# Designing a minibinder for a Fido domain surface

This site on a Fido domain-containing protein from Actinomycetes mixes charged side chains, loops rich in glycine and asparagine, and a few hydrophobic groups. A binder that covers it displaces water from polar atoms and has to make up for the hydrogen bonds lost.

Target sequence: MLAGNTPVLVHNTGPACGLGGFKAGVTPDEITGINRGFGGETLLSGSPENTMINASRYNSFWDKSAVVIRDIAGSHMFNNGNKRTAQAVVEQLMERNGVTSGPTSQDLRSVIDRVGKGQLHSIDDISSALRGY

Starting binder, 92 residues: MNERVKKVLRKKLKTAEKEGEEGIHAFGNIATMLFPIVSGNGFDEIAEKVAKFDELADELFDNKDKDPEKVKELKEELKKIGEELIEFVEKQ

Predicted structure:
């Protein structure tokens, strides 16, 4: 997904500023709304708020994104739509943070599928896969 | 196994028979409920079957507005596999 040339939220006082340690994050309400669009209704494990806290403990964009993928798709955060939610959130983060050199949507989905199946577990392994390794 | 979980799984499989997006989403709900039940419990063959079920549920969602014959085929396959998986869980 690319919403055209939507301005990336610069680091400022907006609600997504600094969330998860991203320069321009995605809010918990946005994550929940995205998940509603994929048929989710309830949380089963963890929360978007906790994922942002967890991501803030890592430095690199890809490590932080790996936390997002692990917590949503790997841990099955919602009762439905977890893989699609994780993909949409990471794609939004890439757009908002100006990341132009990363996985295609197809490659991102492939990594997320592996995480959802339990074939990738650690932040290092997920982060490496996102970078093409 | 919690009897409430078994009841919810059966209700969701019945919901999957409904037309439209409610029925389609029900398969994703079932897959999400099954993963923690079968993971780490020594049920490797069943866990692989849950992963296959989840892949088919994703494929169903991807085709929901595109290919009505594919949707019909996927729903039939998902219902069959879903019944097998829920029967397994009910016996645990």
């Amino acid at each position: 997904m690319l919403a055209g040339n939507t301005p990336v939220l610069v680091h400022n006082t907006g609600p997504a500023c600094g969330l998860g340690g991203f320069k321009a994050g995605v809010t918990p309400d946005e994550i929940t709304g995205i998940n509603r669009g994929f048929g989710g209704e309830t949380l089963l494990s963890g929360s978007p708020e906790n994922t942002m806290i967890n991501a803030s403990r890592y430095n690199s964009f890809w490590d932080k994104s790996a936390v997002v993928i692990r917590d949503i798709a790997g841990s099955h955060m919602f009762n439905n739509g977890n893989k699609r939610t994780a993909q949409a959130v990471v794609e939004q983060l890439m757009e908002r943070n100006g990341v132009t050199s990363g996985p295609t949507s197809q490659d991102l989905r492939s990594v997320i599928d592996r995480v959802g199946k339990g074939q990738l577990h650690s932040i290092d392994d997920i982060s490496s896969a996102l970078r093409g390794y | 196994m919690n009897e409430r979980v078994k009841k919810v799984l059966r209700k969701k499989l019945k919901t999957a028979e409904k037309e439209g997006e409610e029925g389609i989403h029900a398969f994703g709900n079932i897959a999400t409920m099954l993963f923690p039940i079968v993971s780490g419990n020594g049920f490797d063959e069943i866990a692989e079957k849950v992963a296959k079920f989840d892949e088919l549920a994703d494929e169903l969602f991807d085709n929901k507005d595109k290919d009505p014959e594919k949707v019909k085929e996927l729903k039939e396959e998902l219902k069959k596999i879903g019944e097998e998986l829920i029967e397994f869980v009910e016996k645990q």

All structures and outcomes here are computed predictions, and none comes from an experiment. The starting design has no reliable placement on the target. Each round alters the running best, and a change carries forward only if the variant scores above it.

## Binder helices 2 and 3

Round 1 makes Asp54Gly/Phe61Leu and scores below the starting design. Both changes lie in binder helix 3, where they remove a negative charge and an aromatic ring. Glycine may also loosen the helix, but neither design is placed well enough for contacts to explain the result.

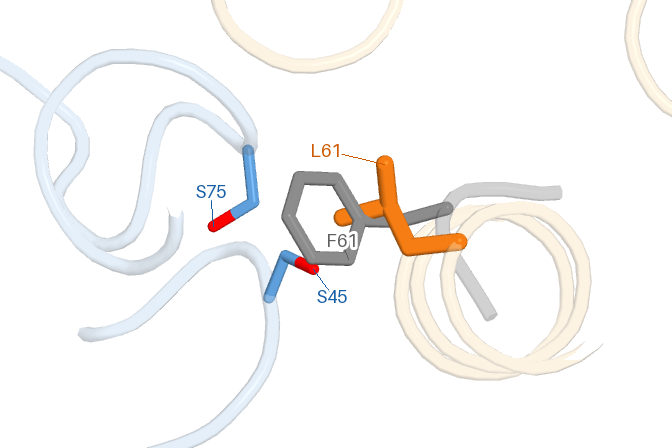
Phe61Leu near target Ser45 and Ser75, with the old binder laid onto the new pose; the old side chain is gray, the new one orange and target residues blue. Each close-up shows one of several predicted models, with close polar atoms joined by dashes; the discussion ignores those that don't recur across predictions.

Round 2, His25Asn, scores far above the start and becomes the running best. The binder now has a defined position, with Asn25 in helix 2 just grazing target Gly39 and Asn80. The smaller amide may sit more easily against these loops, though such light contact hardly explains so large a gain.

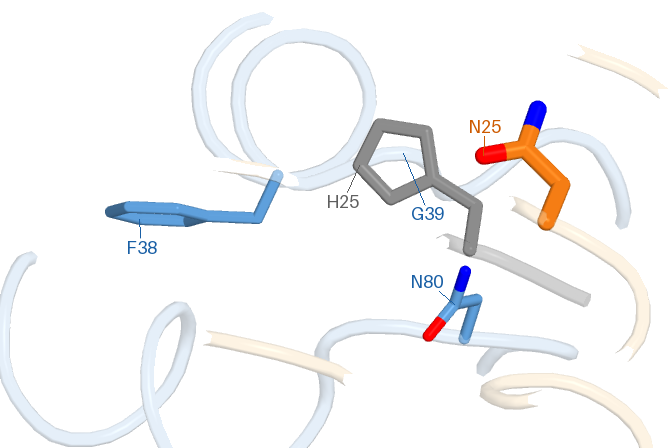
His25Asn with target Phe38, Gly39 and Asn80.

In round 3, Pro36Val scores above the running best and is kept. Pro36 rests against target His76, whereas Val36 only brushes target Leu44 and His76. Elsewhere, binder Asn25 gains a backbone hydrogen bond to target Asn80, and binder Asp58 gains a salt bridge to target Lys83 and a backbone hydrogen bond to target Arg84. Binder Glu48 loses its contacts with target Lys117 and Gln119. Proline cannot donate a backbone hydrogen bond, so replacing it plausibly regularizes helix 2 and lets the interface resettle.

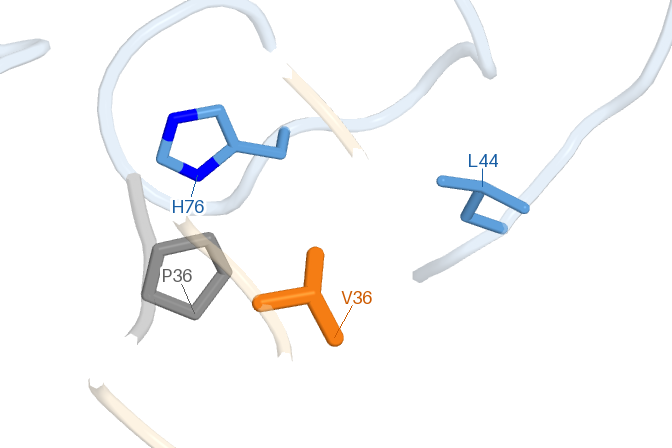
Pro36Val with target Leu44 and His76.

## Around target Phe38 and Gly39

Round 4 tries Phe61Asp, which scores far below the running best. Phe61 lies against target Phe38 and Arg84, and with aspartate there the binder has no dependable placement. An acid might seem a good partner for arginine, but this spot probably needs the ring's broad nonpolar surface.

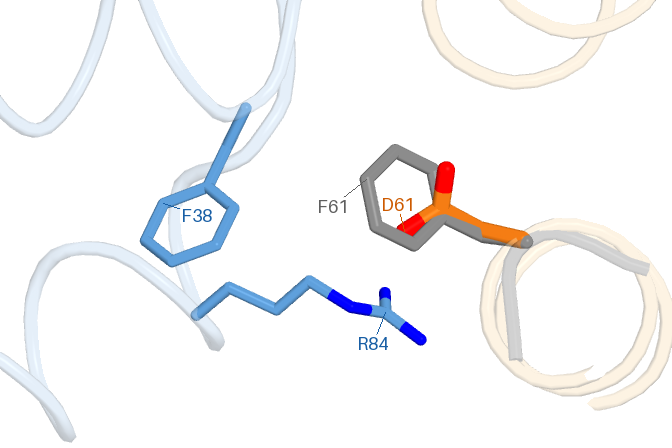
Phe61Asp laid onto the earlier design's pose, with target Phe38 and Arg84.

Asn25Val, in round 5, scores below the running best. Valine keeps the backbone hydrogen bond to target Asn80 and adds packing against target Gly39, while binder Asn29 gains a backbone hydrogen bond to target Asn80. These additions do not explain the decline; a β-branched side chain may suit this part of the helix poorly.

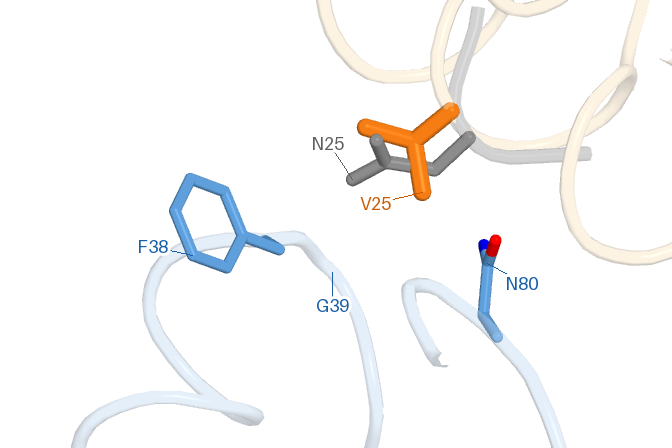
Asn25Val with target Phe38, Gly39 and Asn80.

Round 6 restores the original residue with Asn25His and scores about level with the running best, so Asn25 stays. Histidine also leans on target Gly39 and preserves the backbone bond to target Asn80. The advantage of asparagine in round 2 therefore seems to depend on the surrounding sequence, which now includes Val36.

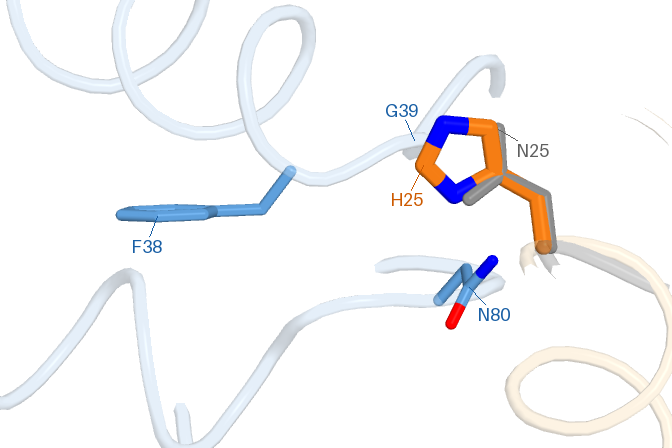
Asn25His with target Phe38, Gly39 and Asn80.

## The basic patch at target Lys83 and Arg84

With Asp58Gln, round 7 scores far below the running best. Asp58, in helix 3, forms salt bridges with target Lys83 and Arg84, although it also lies near the like charge of target Asp113. With neutral glutamine, no clear binding arrangement emerges. Attraction to the basic residues appears to outweigh the nearby repulsion.

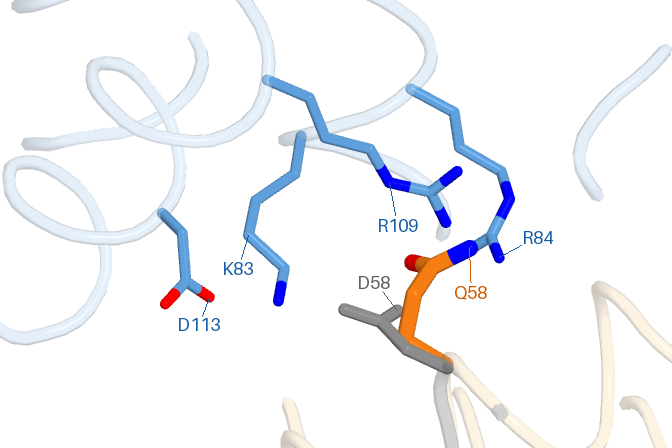
Asp58Gln laid onto the earlier design's pose, with target Lys83, Arg84, Arg109 and Asp113.

Round 8 combines Phe35Glu/Asp62Ala and scores far below the running best. Phe35, in helix 2, packs against target His76 and Lys117. Glutamate keeps the contact with that histidine, hydrogen-bonds to it and pairs with target Lys83, while binder Ala51 meets target Lys117. In helix 3, however, Ala62 gives up salt bridges to target Arg84 and Arg109, and binder Asp58 loses the bonds it gained in round 3. The disrupted charge pairing is a likely cause, but neither change is tested alone.

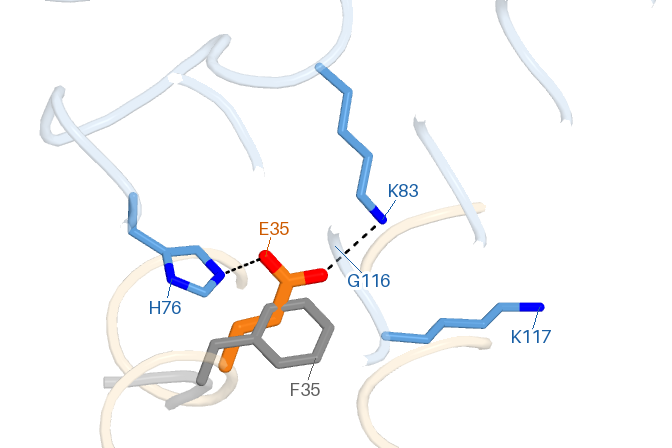
Phe35Glu with target His76, Lys83, Gly116 and Lys117.

## The target loop from His76 to Asn80

Thr32Leu, in round 9, scores far below the running best. Thr32 sits in helix 2 against target His76 and Asn79, and the leucine variant cannot be placed with confidence. Leucine is longer and lacks a hydroxyl, and either feature could be a liability beside this polar loop.

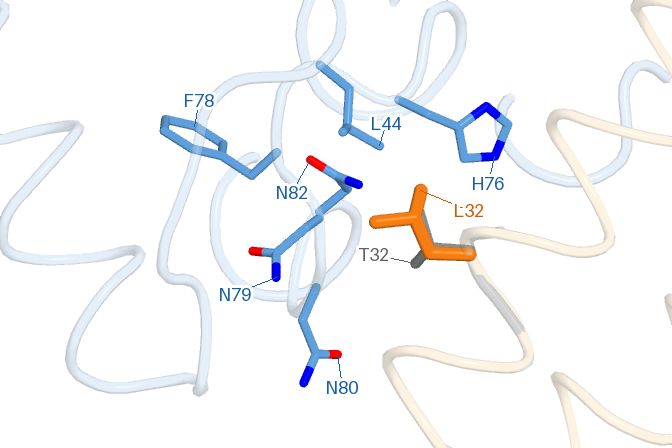
Thr32Leu laid onto the earlier design's pose, with target His76, Phe78, Asn79 and Asn80.

Round 10 makes Asn29Lys/Thr32Ser, and the pair scores far below the running best. Asn29 hydrogen-bonds to the backbone of target Asn79; lysine trades that bond for a salt bridge to target Glu41 and packing against target Asn79 and Asn80. Ser32 touches target Asn79 and bonds to its backbone but no longer reaches target His76. Binder Asn25 also loses its backbone bond to target Asn80. The new charge pair apparently cannot make up for the altered fit, though the two changes cannot be judged separately.

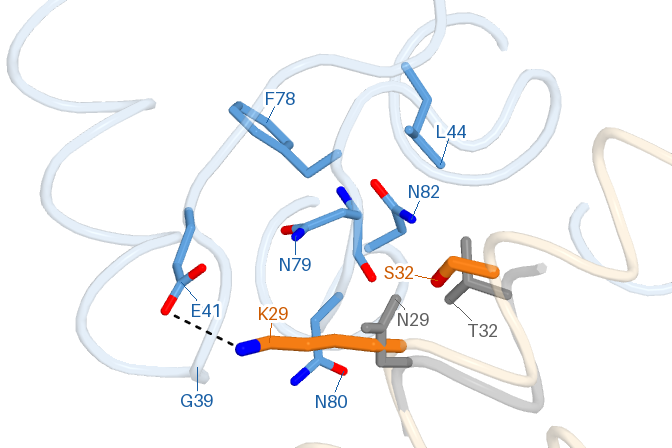
Asn29Lys/Thr32Ser with target Glu41, Phe78, Asn79 and Asn80.

In round 11, Thr32Phe scores far below the running best. As with leucine, threonine's fit against target His76 and Asn79 gives way to an uncertain placement. The two results suggest little room here for a bulky hydrophobic group.

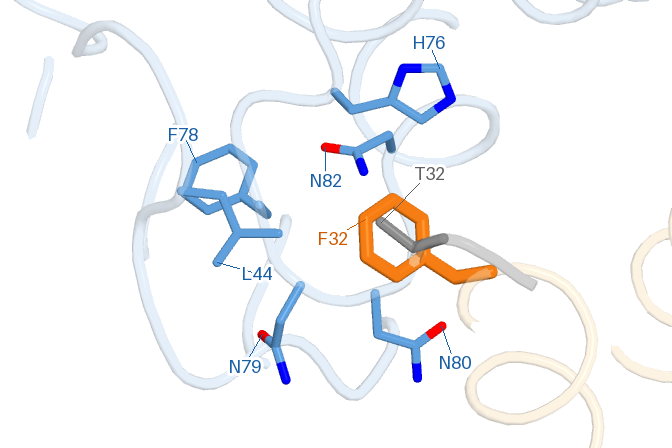
Thr32Phe with target Leu44, His76, Phe78 and Asn79.

## The charged target helices and neighboring loops

Round 12, Asp58Arg/Asp62Asn, scores far below the running best. The aspartates' salt bridges to target Lys83, Arg84 and Arg109 disappear. The binder adopts a different position, where Arg58 pairs with target Asp125 and Asn62 has no consistent partner. Replacing two acids with a base and an amide probably turns helix 3 away from the basic patch.

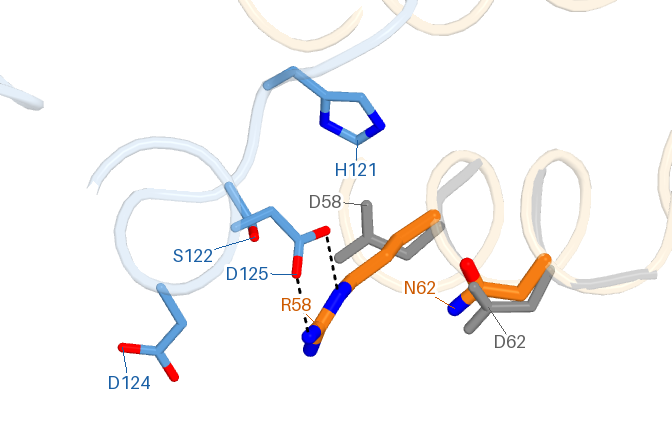
Asp58Arg/Asp62Asn with target His121, Ser122, Asp124 and Asp125, the old binder laid onto the new pose.

Phe35Met/Asp54Glu, in round 13, scores above the running best, and both changes carry forward. Where Phe35 meets target His76 and Lys117, methionine lies along target Gly116 and Lys117. Glu54 retains the aspartate's salt bridge to target Lys83 and also packs against that lysine. Binder Ser39 gains a hydrogen bond to target His76, and binder Phe61 gains contact with target Gly37 and Gly39. In exchange, binder Asn25 and Asp58 lose their backbone bonds to the target, and Asp58 its bridge to target Lys83. Methionine's flexibility and glutamate's extra reach may both help, but their contributions are not separated.

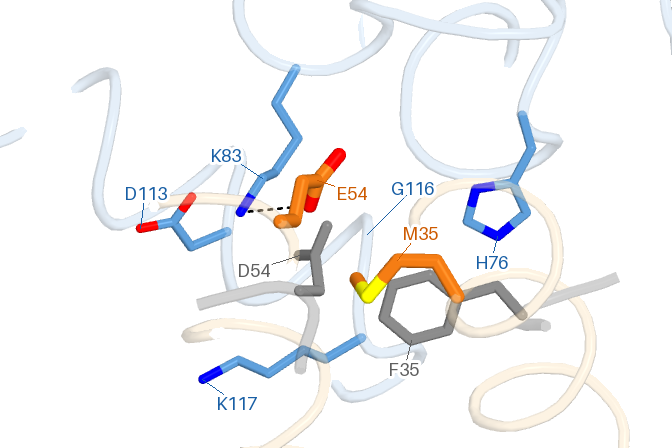
Phe35Met/Asp54Glu with target His76, Lys83, Gly116 and Lys117.

Round 14 tries Glu48Arg/Asp58Leu, which scores far below the running best. Before the change, Glu48 is again paired with target Lys117, and Asp58 with target Arg84. The variant has no convincing placement, plausibly because helix 3 now offers these basic residues a like charge and a nonpolar group.

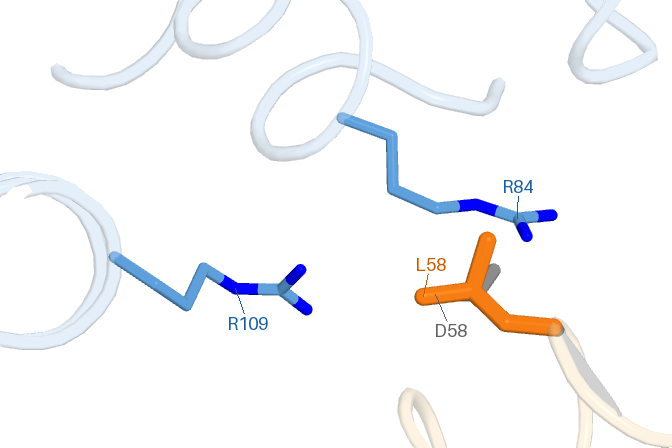
Asp58Leu laid onto the earlier design's pose, with target Arg84 and Arg109.

Round 15 repeats Asn25His and scores below the running best. Asn25 only skims target Glu41 and Asn80, while histidine settles against target Gly39. The contacts do not show why a change that is neutral in round 6 is unfavorable here.

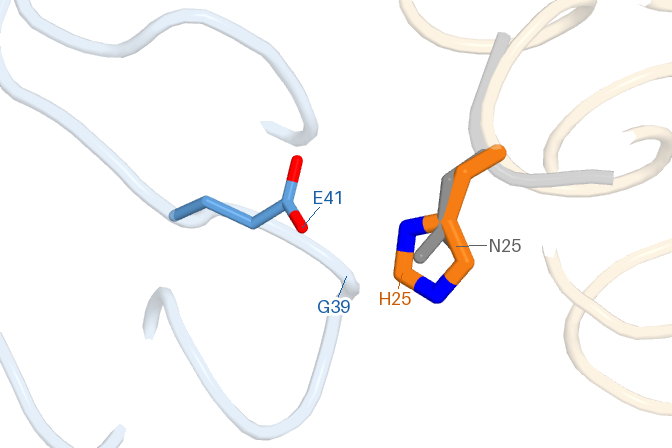
Asn25His with target Gly39 and Glu41.

In round 16, Asp58Ser scores far below the running best. Asp58 both packs against target Arg84 and forms a salt bridge with it. Serine instead hydrogen-bonds to target His121, with the binder docked differently. Since small serine and larger glutamine both fare poorly, the missing negative charge is the likely cause.

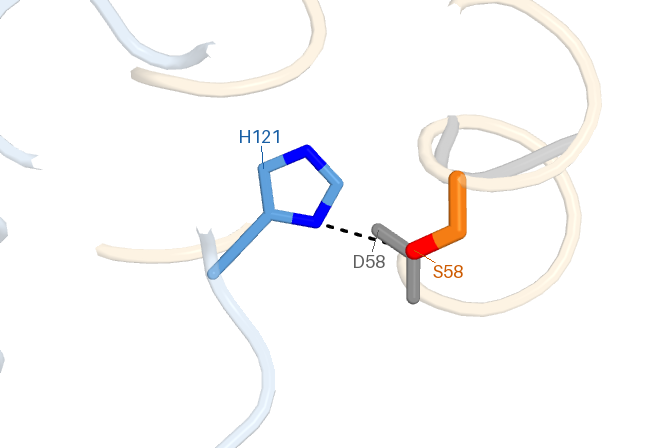
Asp58Ser with target His121, the old binder laid onto the new pose.

## The interface as a whole

The best design is the one from round 13. It carries His25Asn/Phe35Met/Pro36Val/Asp54Glu, scores far above the start and has a confidently predicted interface.

Final binder: MNERVKKVLRKKLKTAEKEGEEGINAFGNIATMLMVIVSGNGFDEIAEKVAKFEELADELFDNKDKDPEKVKELKEELKKIGEELIEFVEKQ

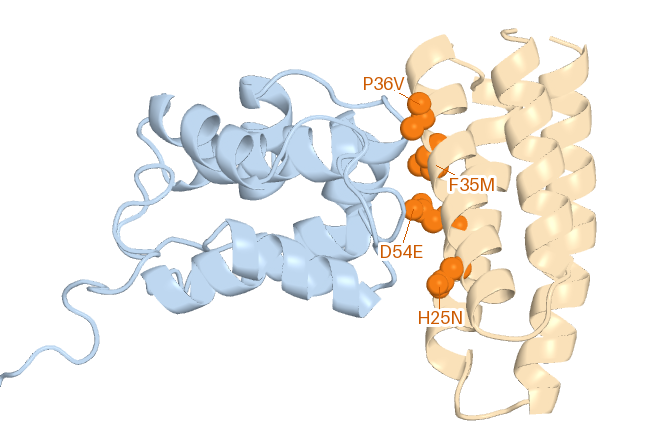
The final complex, with the target pale blue, the binder pale orange and side chains that differ from the start as orange spheres.

The predictions favor an acidic face on binder helix 3: Glu48 opposite target Lys117, Glu54 opposite target Lys83, and Asp58 and Asp62 opposite target Arg84. The evidence is clearest for Asp58, the only one of these changed alone. Beside the acids, they favor an aromatic ring at binder position 61, covering target Gly37, Phe38 and Gly39.

On binder helix 2, they favor compact polar residues, Asn29 and Thr32, that hydrogen-bond to the backbone of target Asn79. Binder Met35 supplies nonpolar packing against target Gly116 and Lys117, while binder Val36 and Ser39 meet target His76. At binder position 25, asparagine matches or beats the alternatives tried despite making little contact.

The predictions argue against bulky hydrophobic residues at binder position 32, proline at 36, aspartate at 61, and removing or reversing the negative charge that faces the target's basic patch.